# Editing a minibinder against a bacterial JAB1/MPN/MOV34 domain

The target was a bacterial JAB1/MPN/MOV34 metalloenzyme domain-containing protein.

Target sequence: MSIAISRLIEAQFLAHAKTCYPHECCGFIAGTQADTTLSKASYYLPCHNTLVEKTRRFLIDPLQYQSAEDRADEEGLAIISIVHSHPDHSHDPSEFDRTHAWPGLSYIIISILEGQVNSYRSWQLREDHSQFDAEDILMEDGG

Starting binder, 76 residues: SKEIRLMIFKNHLEELTEILEELKEKAEKTGDEEYKENAKKVEKFIKLAEKLIEDGEASSFEEAYNTMQLAQKLAQ

Predicted structure:
């Protein structure tokens, strides 16, 4: 499984994650499914995490997702990835991430330590929801 | 897709249900009538949001989300 992204998209979601620190960031990537093993990103849409600093839980804003999906559909695209950050934690998915994810989407998780990008990785949830598998990120256009 | 939209709403409902249980526990421990009354309202809003999500129309999703946000404010 792979997701192809441009340096521009990478810069956008990393900058977004840094700007939101110490809070979690959230965003969507619209793109295409080139085949069963490869998706291609077209653009990044930042969003607001609407549920609750106090719980420190990432939940997607359903109206922002709906709006992003509607826009992507009008453009002949789909939402292929959900991006969020882990302030002061690793890029590994949590148990909460696993129980609240959907198979077939690329989950990009960005580790921000002390306000700086530490690392990021893409993940896909297995169809049986048992675990995330790491997904390759392919850098395009001067990658 | 409609399946992903529904999952996102269900995830919010799960979190609200946990918050409702915490609010009920506070009401039992303190005997505070305000916590009891807010727990009843939050429970009603969760049930309304569930019905709106089952409808599946775009306007019903917006109303469901607004209802869930009202429930969240009452539980704080």
């Amino acid at each position: 499984m792979s997701i192809a992204i441009s340096r521009l998209i990478e810069a956008q979601f990393l900058a977004h994650a840094k700007t939101c620190y110490p809070h979690e960031c959230c965003g969507f990537i619209a793109g295409t499914q080139a085949d069963t093993t490869l998706s291609k990103a077209s653009y990044y849409l930042p969003c607001h995490n609407t549920l609750v600093e106090k719980t420190r839980r990432f939940l997607i804003d359903p109206l922002q997702y709906q709006s992003a999906e509607d826009r992507a559909d009008e453009e002949g695209l789909a939402i292929i990835s959900i991006v969020h950050s882990h302030p002061d934690h690793s890029h590994d998915p949590s148990e909460f991430d696993r129980t609240h994810a959907w198979p077939g989407l690329s989950y990009i998780i960005i580790s921000i330590l002390e306000g700086q990008v530490n690392s990021y990785r893409s993940w896909q949830l297995r169809e049986d929801h048992s675990q995330f598998d790491a997904e390759d990120i392919l850098m395009e256009d001067g990658g | 897709s409609k399946e992903i939209r529904l999952m996102i709403f269900k995830n919010h409902l799960e979190e609200l249900t946990e918050i409702l249980e915490e609010l009920k526990e506070k009401a039992e421990k303190t005997g505070d009538e305000e916590y009891k009354e807010n727990a009843k309202k939050v429970e009603k809003f969760i049930k309304l949001a569930e019905k709106l999500i089952e409808d599946g129309e775009a306007s019903s999703f917006e109303e469901a989300y607004n209802t869930m946000q009202l429930a969240q404010k009452l539980a704080q």

All structures and outcomes here were computed, by comparing predicted interfaces, and none was measured.

## The beginning of helix 1

The first design changed I to K at position 8, where the isoleucine lay against target I60, P62 and Y65. Given this edit, the binder was predicted to bind the target far worse than the starting design, which remained the running best. No reliable placement on the target emerged, so new contacts could not be read. A charged amine was probably hard to accommodate in this nonpolar patch.

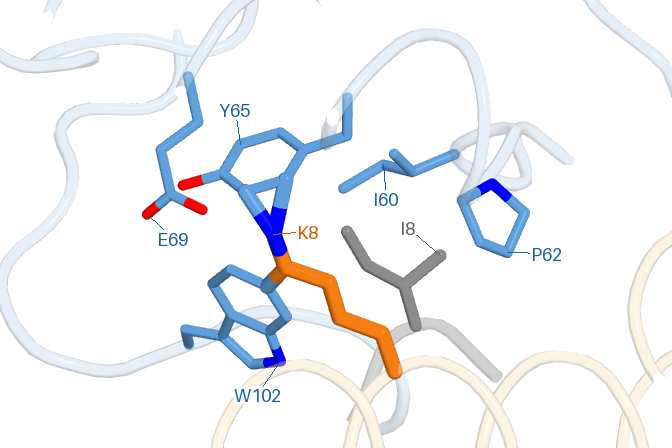
I to K at binder position 8 near target I60, P62 and Y65, with the old side chain gray, the new one orange and target residues blue. Each close-up shows one of several predicted models, with close polar atoms joined by dashes; the text follows the consensus of the predictions, so the two can differ.

Next came R to H at position 5. The arginine rested on target Y65 and Q66 and formed salt bridges with target E69 and D70. The binder with histidine was expected to bind about as avidly as the running best, and the edit was not kept. H5 still touched Y65 and Q66 but made no salt bridges, which suggested that those charge pairs were dispensable.

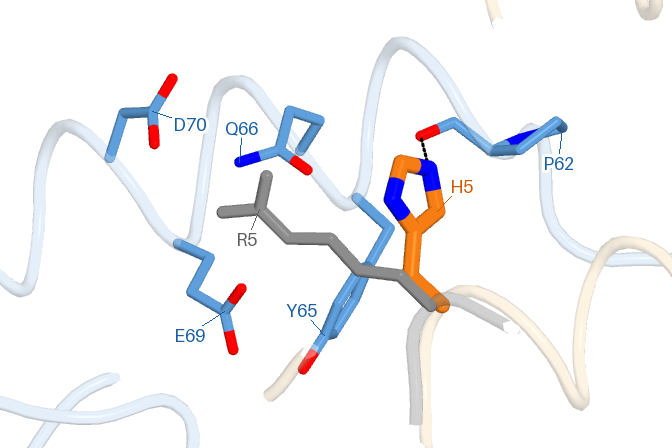
R to H at binder position 5, with target Y65, Q66, E69 and D70.

## Position 65 on helix 3

The binder's own Y65 hydrogen bonded to target T50 and leaned on target D61, P62 and L63. An edit of Y to F at position 65 left predicted affinity about as it was, and was set aside. Phenylalanine kept the packing and lost the hydrogen bond, so the hydroxyl appeared to add little.

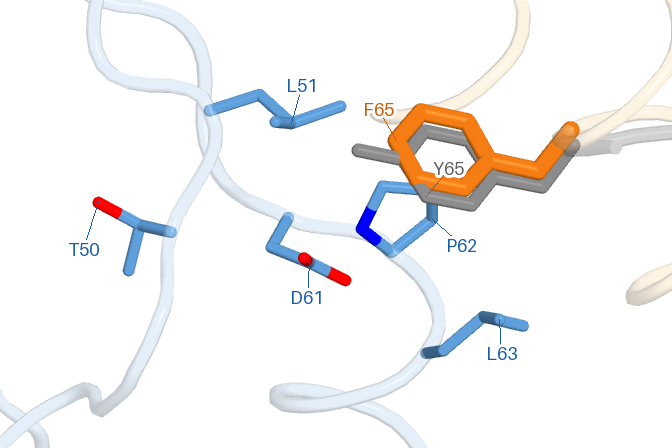
Y to F at binder position 65, with target T50, D61, P62 and L63.

Y to L at position 65 removed the ring as well from this spot beside target T50 and D61 to L63. The computed outcome for engagement of the target was again no real change, and tyrosine stayed. Leucine touched only target P62 and L63. Nearby, binder M68 and Q69 reached those same residues, while binder F9 drew away from P62. An aromatic ring seemed unnecessary, perhaps because neighbors could share the packing.

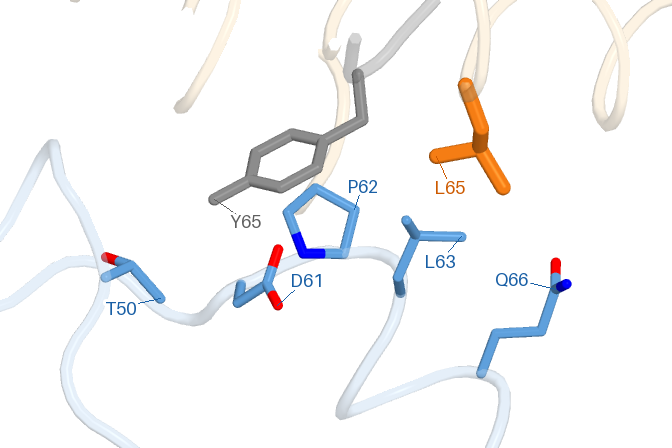
Y to L at binder position 65, with target T50, D61, P62 and L63.

## Along helix 1

F to Y at position 9 added a hydroxyl to a ring that sat against target P62. For binding to the target, the edit was predicted to be beneficial, and this design became the running best. Y9 touched the same proline and showed no new hydrogen bond. Elsewhere, binder M7 reached target A101, binder I19 met target R56, and binder E22 formed a salt bridge with R56. A small shift in how the helix sat may have been responsible, since the tyrosine's own contacts did not explain the gain.

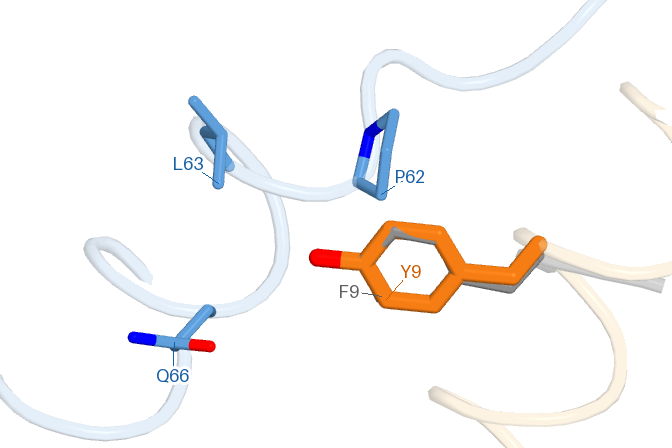
F to Y at binder position 9, with target P62, L63 and Q66.

The following design carried Y9 forward and changed H to Y at position 12. The histidine lay against target L59 and P62 and hydrogen bonded to the backbone of target I60. With tyrosine, the binder was predicted to bind no differently, so histidine was retained. Y12 touched target L51 and P62 and gave up the backbone bond, while binder Y9 gained a hydrogen bond to target Q66. These changes may have offset each other.

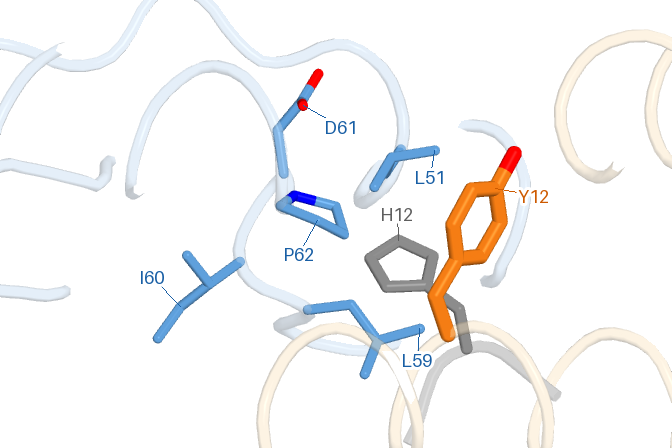
H to Y at binder position 12, with target L51, L59, I60 and P62.

E to M at position 14 replaced a glutamate that only grazed target H100. This binder was expected to hold the target about as avidly as the running best, and was not pursued. Methionine merely brushed target T99 and H100, so the position was probably too peripheral for the swap to matter.

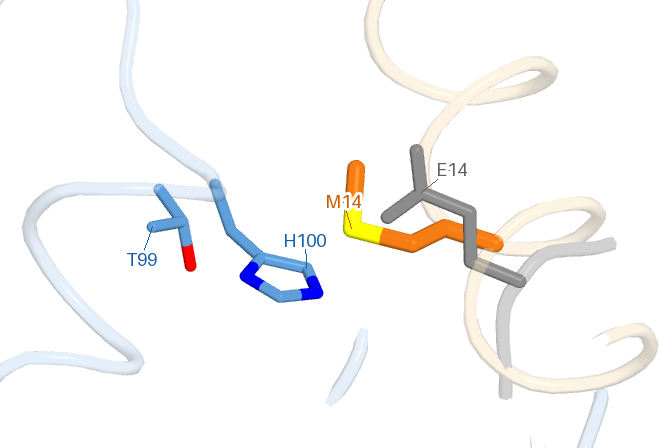
E to M at binder position 14, with target T99 and H100.

Binder E15 formed salt bridges with target R56 and R57 and rested on target L59. Changing E to L at position 15 weakened predicted affinity, and the edit was dropped. Leucine touched target E53 and L59 but could not pair with the arginines, and binder I19 and E22 also lost R56. The acid had likely helped hold this positively charged loop against the helix.

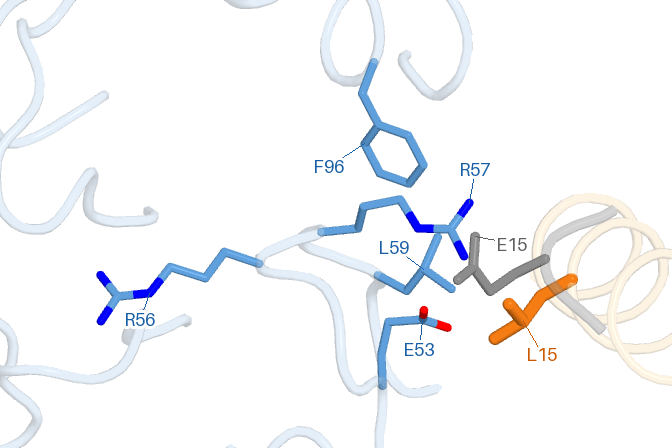
E to L at binder position 15, with target E53, R56, R57 and L59.

I to S at position 8 put a small polar residue where isoleucine met target I60, P62 and Y65. The modelled outcome for engagement was a loss, and isoleucine stayed. Serine still reached I60 and P62 but no longer touched the target's Y65 ring. Together with the lysine result, this suggested a need for nonpolar bulk, with underfilling less costly than a charge.

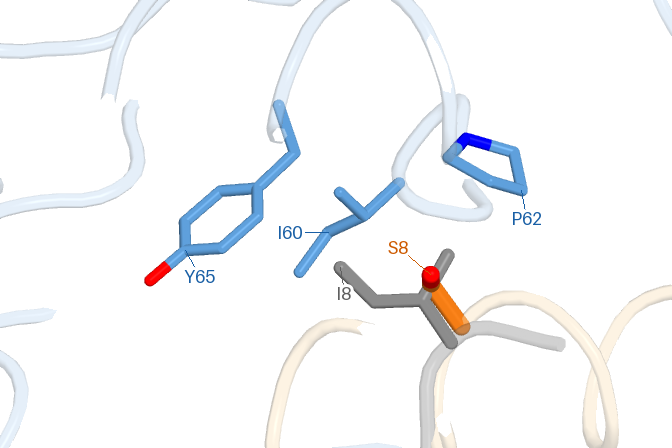
I to S at binder position 8, with target I60, P62 and Y65.

E to D at position 15 shortened the acid that contacted target R56, R57 and L59. For predicted binding the edit was neutral, and it was not adopted. Aspartate kept the R56 salt bridge and the L59 contact, losing R57. Set beside leucine, it implied that the negative charge mattered more than the reach.

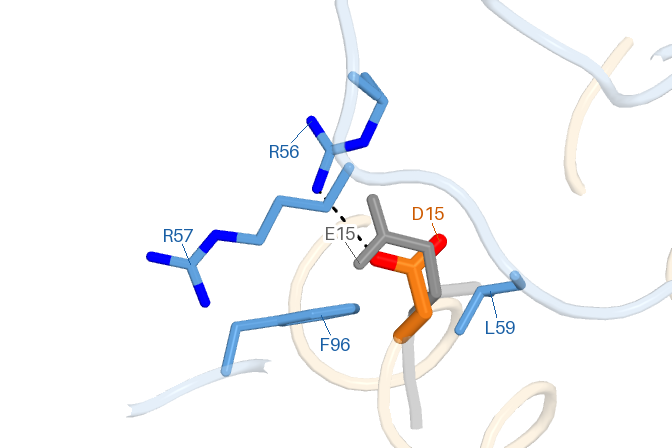
E to D at binder position 15, with target R56, R57 and L59.

## Helices 1 and 3 around the target's helical face

Y to I at position 65 exchanged the tyrosine that contacted target T50, D61, P62 and L63. Given isoleucine, the binder was predicted to bind worse, and the running best stood. I65 touched only P62, and binder H12 lost both target L59 and its bond to the I60 backbone. Phenylalanine and leucine, though tested before Y9 was introduced, had both kept L63. Isoleucine's branch close to the backbone may have given it the wrong shape to cover that residue.

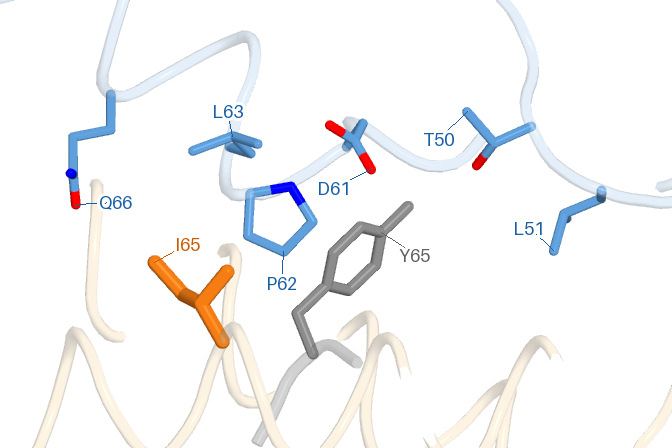
Y to I at binder position 65, with target T50, D61, P62 and L63.

The next edit was I to T at position 4, where isoleucine nestled among target Y65, W102 and L105. The binder with threonine was expected to bind less avidly than the running best, and was discarded. T4 retained only the target tyrosine. It was probably too short and polar to fill the space by W102 and L105.

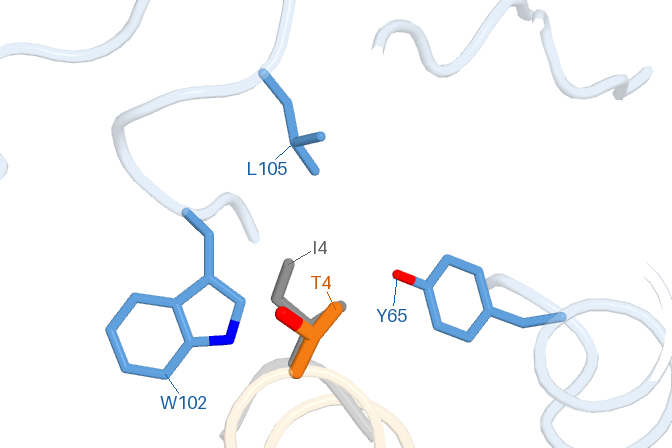
I to T at binder position 4, with target Y65, W102 and L105.

Y to H at position 65 offered a smaller, more polar ring to target T50, D61, P62 and L63. It sharply weakened predicted affinity and was not kept. Histidine traded the T50 hydrogen bond for one to D61 and still touched P62 and L63, so the contacts alone did not account for so large a drop. Burying a polar ring against proline and leucine may have been costly.

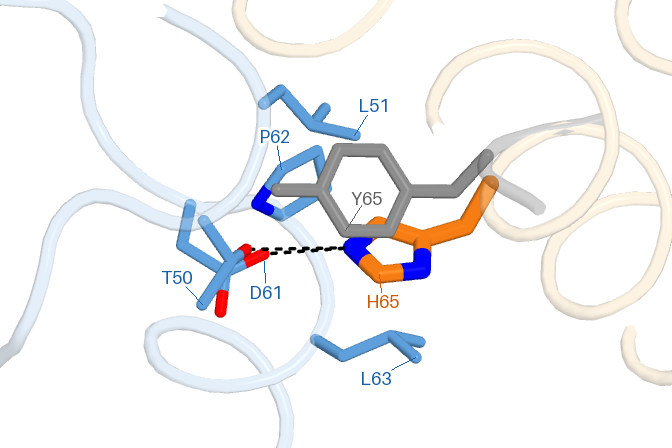
Y to H at binder position 65, with target T50, D61, P62 and L63.

R to D at position 5 reversed the charge of the residue that lay along target Y65 and Q66 and paired with target E69 and D70. The computed outcome was a large loss of engagement, and arginine remained. Aspartate kept Y65 but sat close to the like charge of E69. Farther along, binder E15, I19 and E22 lost their interactions with target R56. Since histidine had been tolerated without salt bridges, repulsion was the likelier cause.

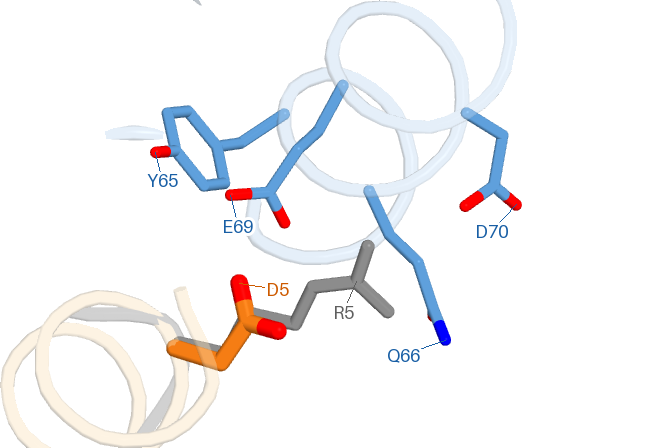
R to D at binder position 5, with target Y65, Q66, E69 and D70.

E to Y at position 62 altered a binder residue that touched target L63. The edit was predicted to be neutral for binding and was left behind. Tyrosine touched the same leucine and nothing more, so the larger ring apparently found no extra surface to use.

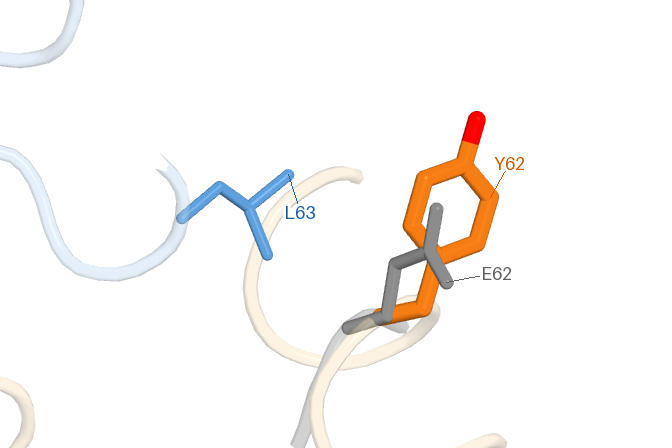
E to Y at binder position 62, with target L63.

## Facing the target loop from L51 to I60

Q to Y at position 72 replaced a glutamine that, in the running best, only skimmed target L51 and V52. With this edit the binder was predicted to bind far better, and the design became the running best. Y72 settled against both residues. Binder M68 also reached L51, and binder E18 gained a salt bridge with target R56, although binder I19 and E62 lost their contacts. The broad ring probably covered nonpolar surface that glutamine had left largely exposed.

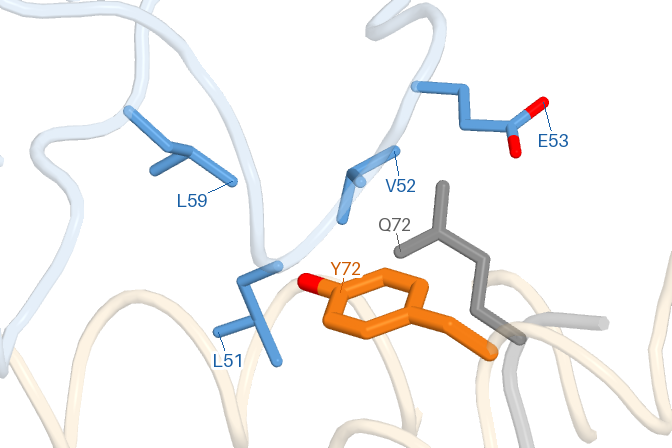
Q to Y at binder position 72, with target L51, V52, E53 and L59.

With Y9 and Y72 in place, the next design changed E to P at position 15. The glutamate lay against target R56 and L59 and formed salt bridges with R56 and R57. The proline binder was expected to bind far less avidly than the running best, and was dropped. P15 touched only L59. Binder E18 lost R56, and on helix 3, Y65 lost target T50 and M68 lost target L51. Besides removing the charge, as leucine had, proline likely strained the helix because it lacks a backbone NH.

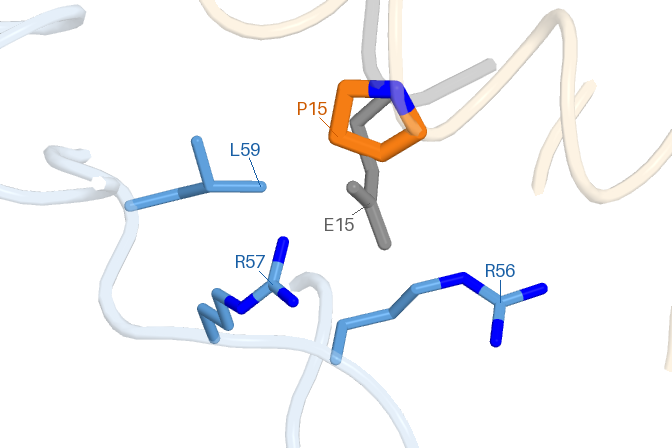
E to P at binder position 15, with target R56, R57 and L59.

H to R at position 12 replaced a histidine that now touched target L51, L59 and P62 and bonded to the I60 backbone. Predicted affinity fell steeply, and histidine stayed. Arginine kept these contacts and even added a hydrogen bond to the L59 backbone, so the contacts did not explain the result. As uncharged tyrosine had been tolerated, a positive charge among nonpolar side chains was a plausible cause.

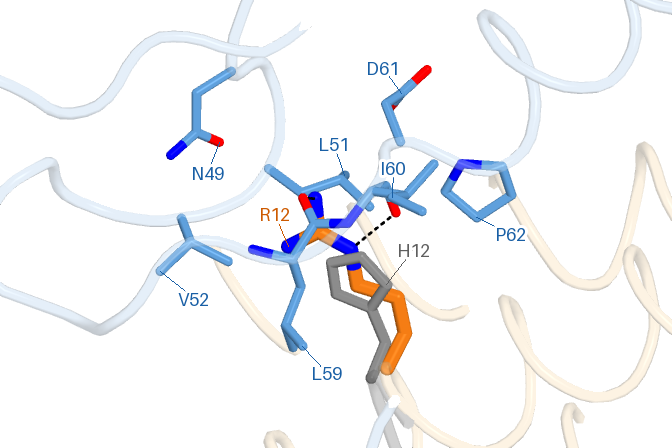
H to R at binder position 12, with target L51, L59, I60 and P62.

## The resulting interface

The best design overall carried F to Y at position 9 and Q to Y at position 72. It was predicted to bind far better than the start, with a confidently modelled interface.

Final sequence: SKEIRLMIYKNHLEELTEILEELKEKAEKTGDEEYKENAKKVEKFIKLAEKLIEDGEASSFEEAYNTMQLAYKLAQ

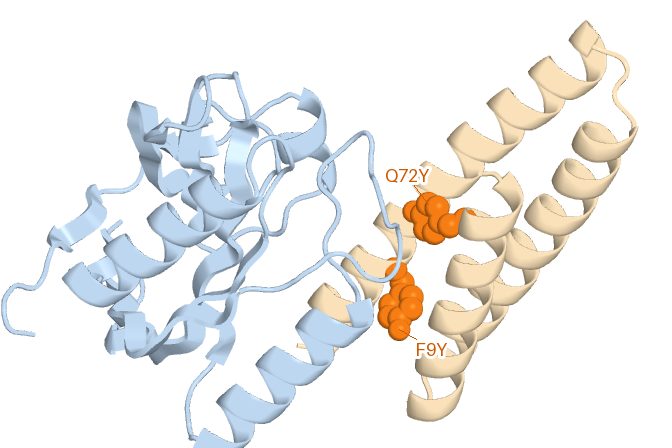
The final complex, with the target pale blue, the binder pale orange and the side chains that differ from the start as orange spheres.

The predictions favored nonpolar coverage of the target, with matched charges alongside. On binder helix 1, isoleucine suited position 4, against target Y65, W102 and L105, and position 8, against target I60, P62 and Y65. Tyrosine was preferred to phenylalanine at position 9, and position 12 accepted histidine or tyrosine. Position 15 called for an acid facing target R56 and R57, while position 5 took arginine or histidine near target E69 and D70.

On binder helix 3, the largest predicted gain came from tyrosine at position 72, over target L51 and V52. Position 65 did best with tyrosine, phenylalanine or leucine covering target P62 and L63. The swaps at binder positions 14 and 62 made little difference.

The predictions argued against small polar residues at binder positions 4 and 8, positive charge at 8 and 12, an acid at 5, leucine or proline at 15, and isoleucine or histidine at 65.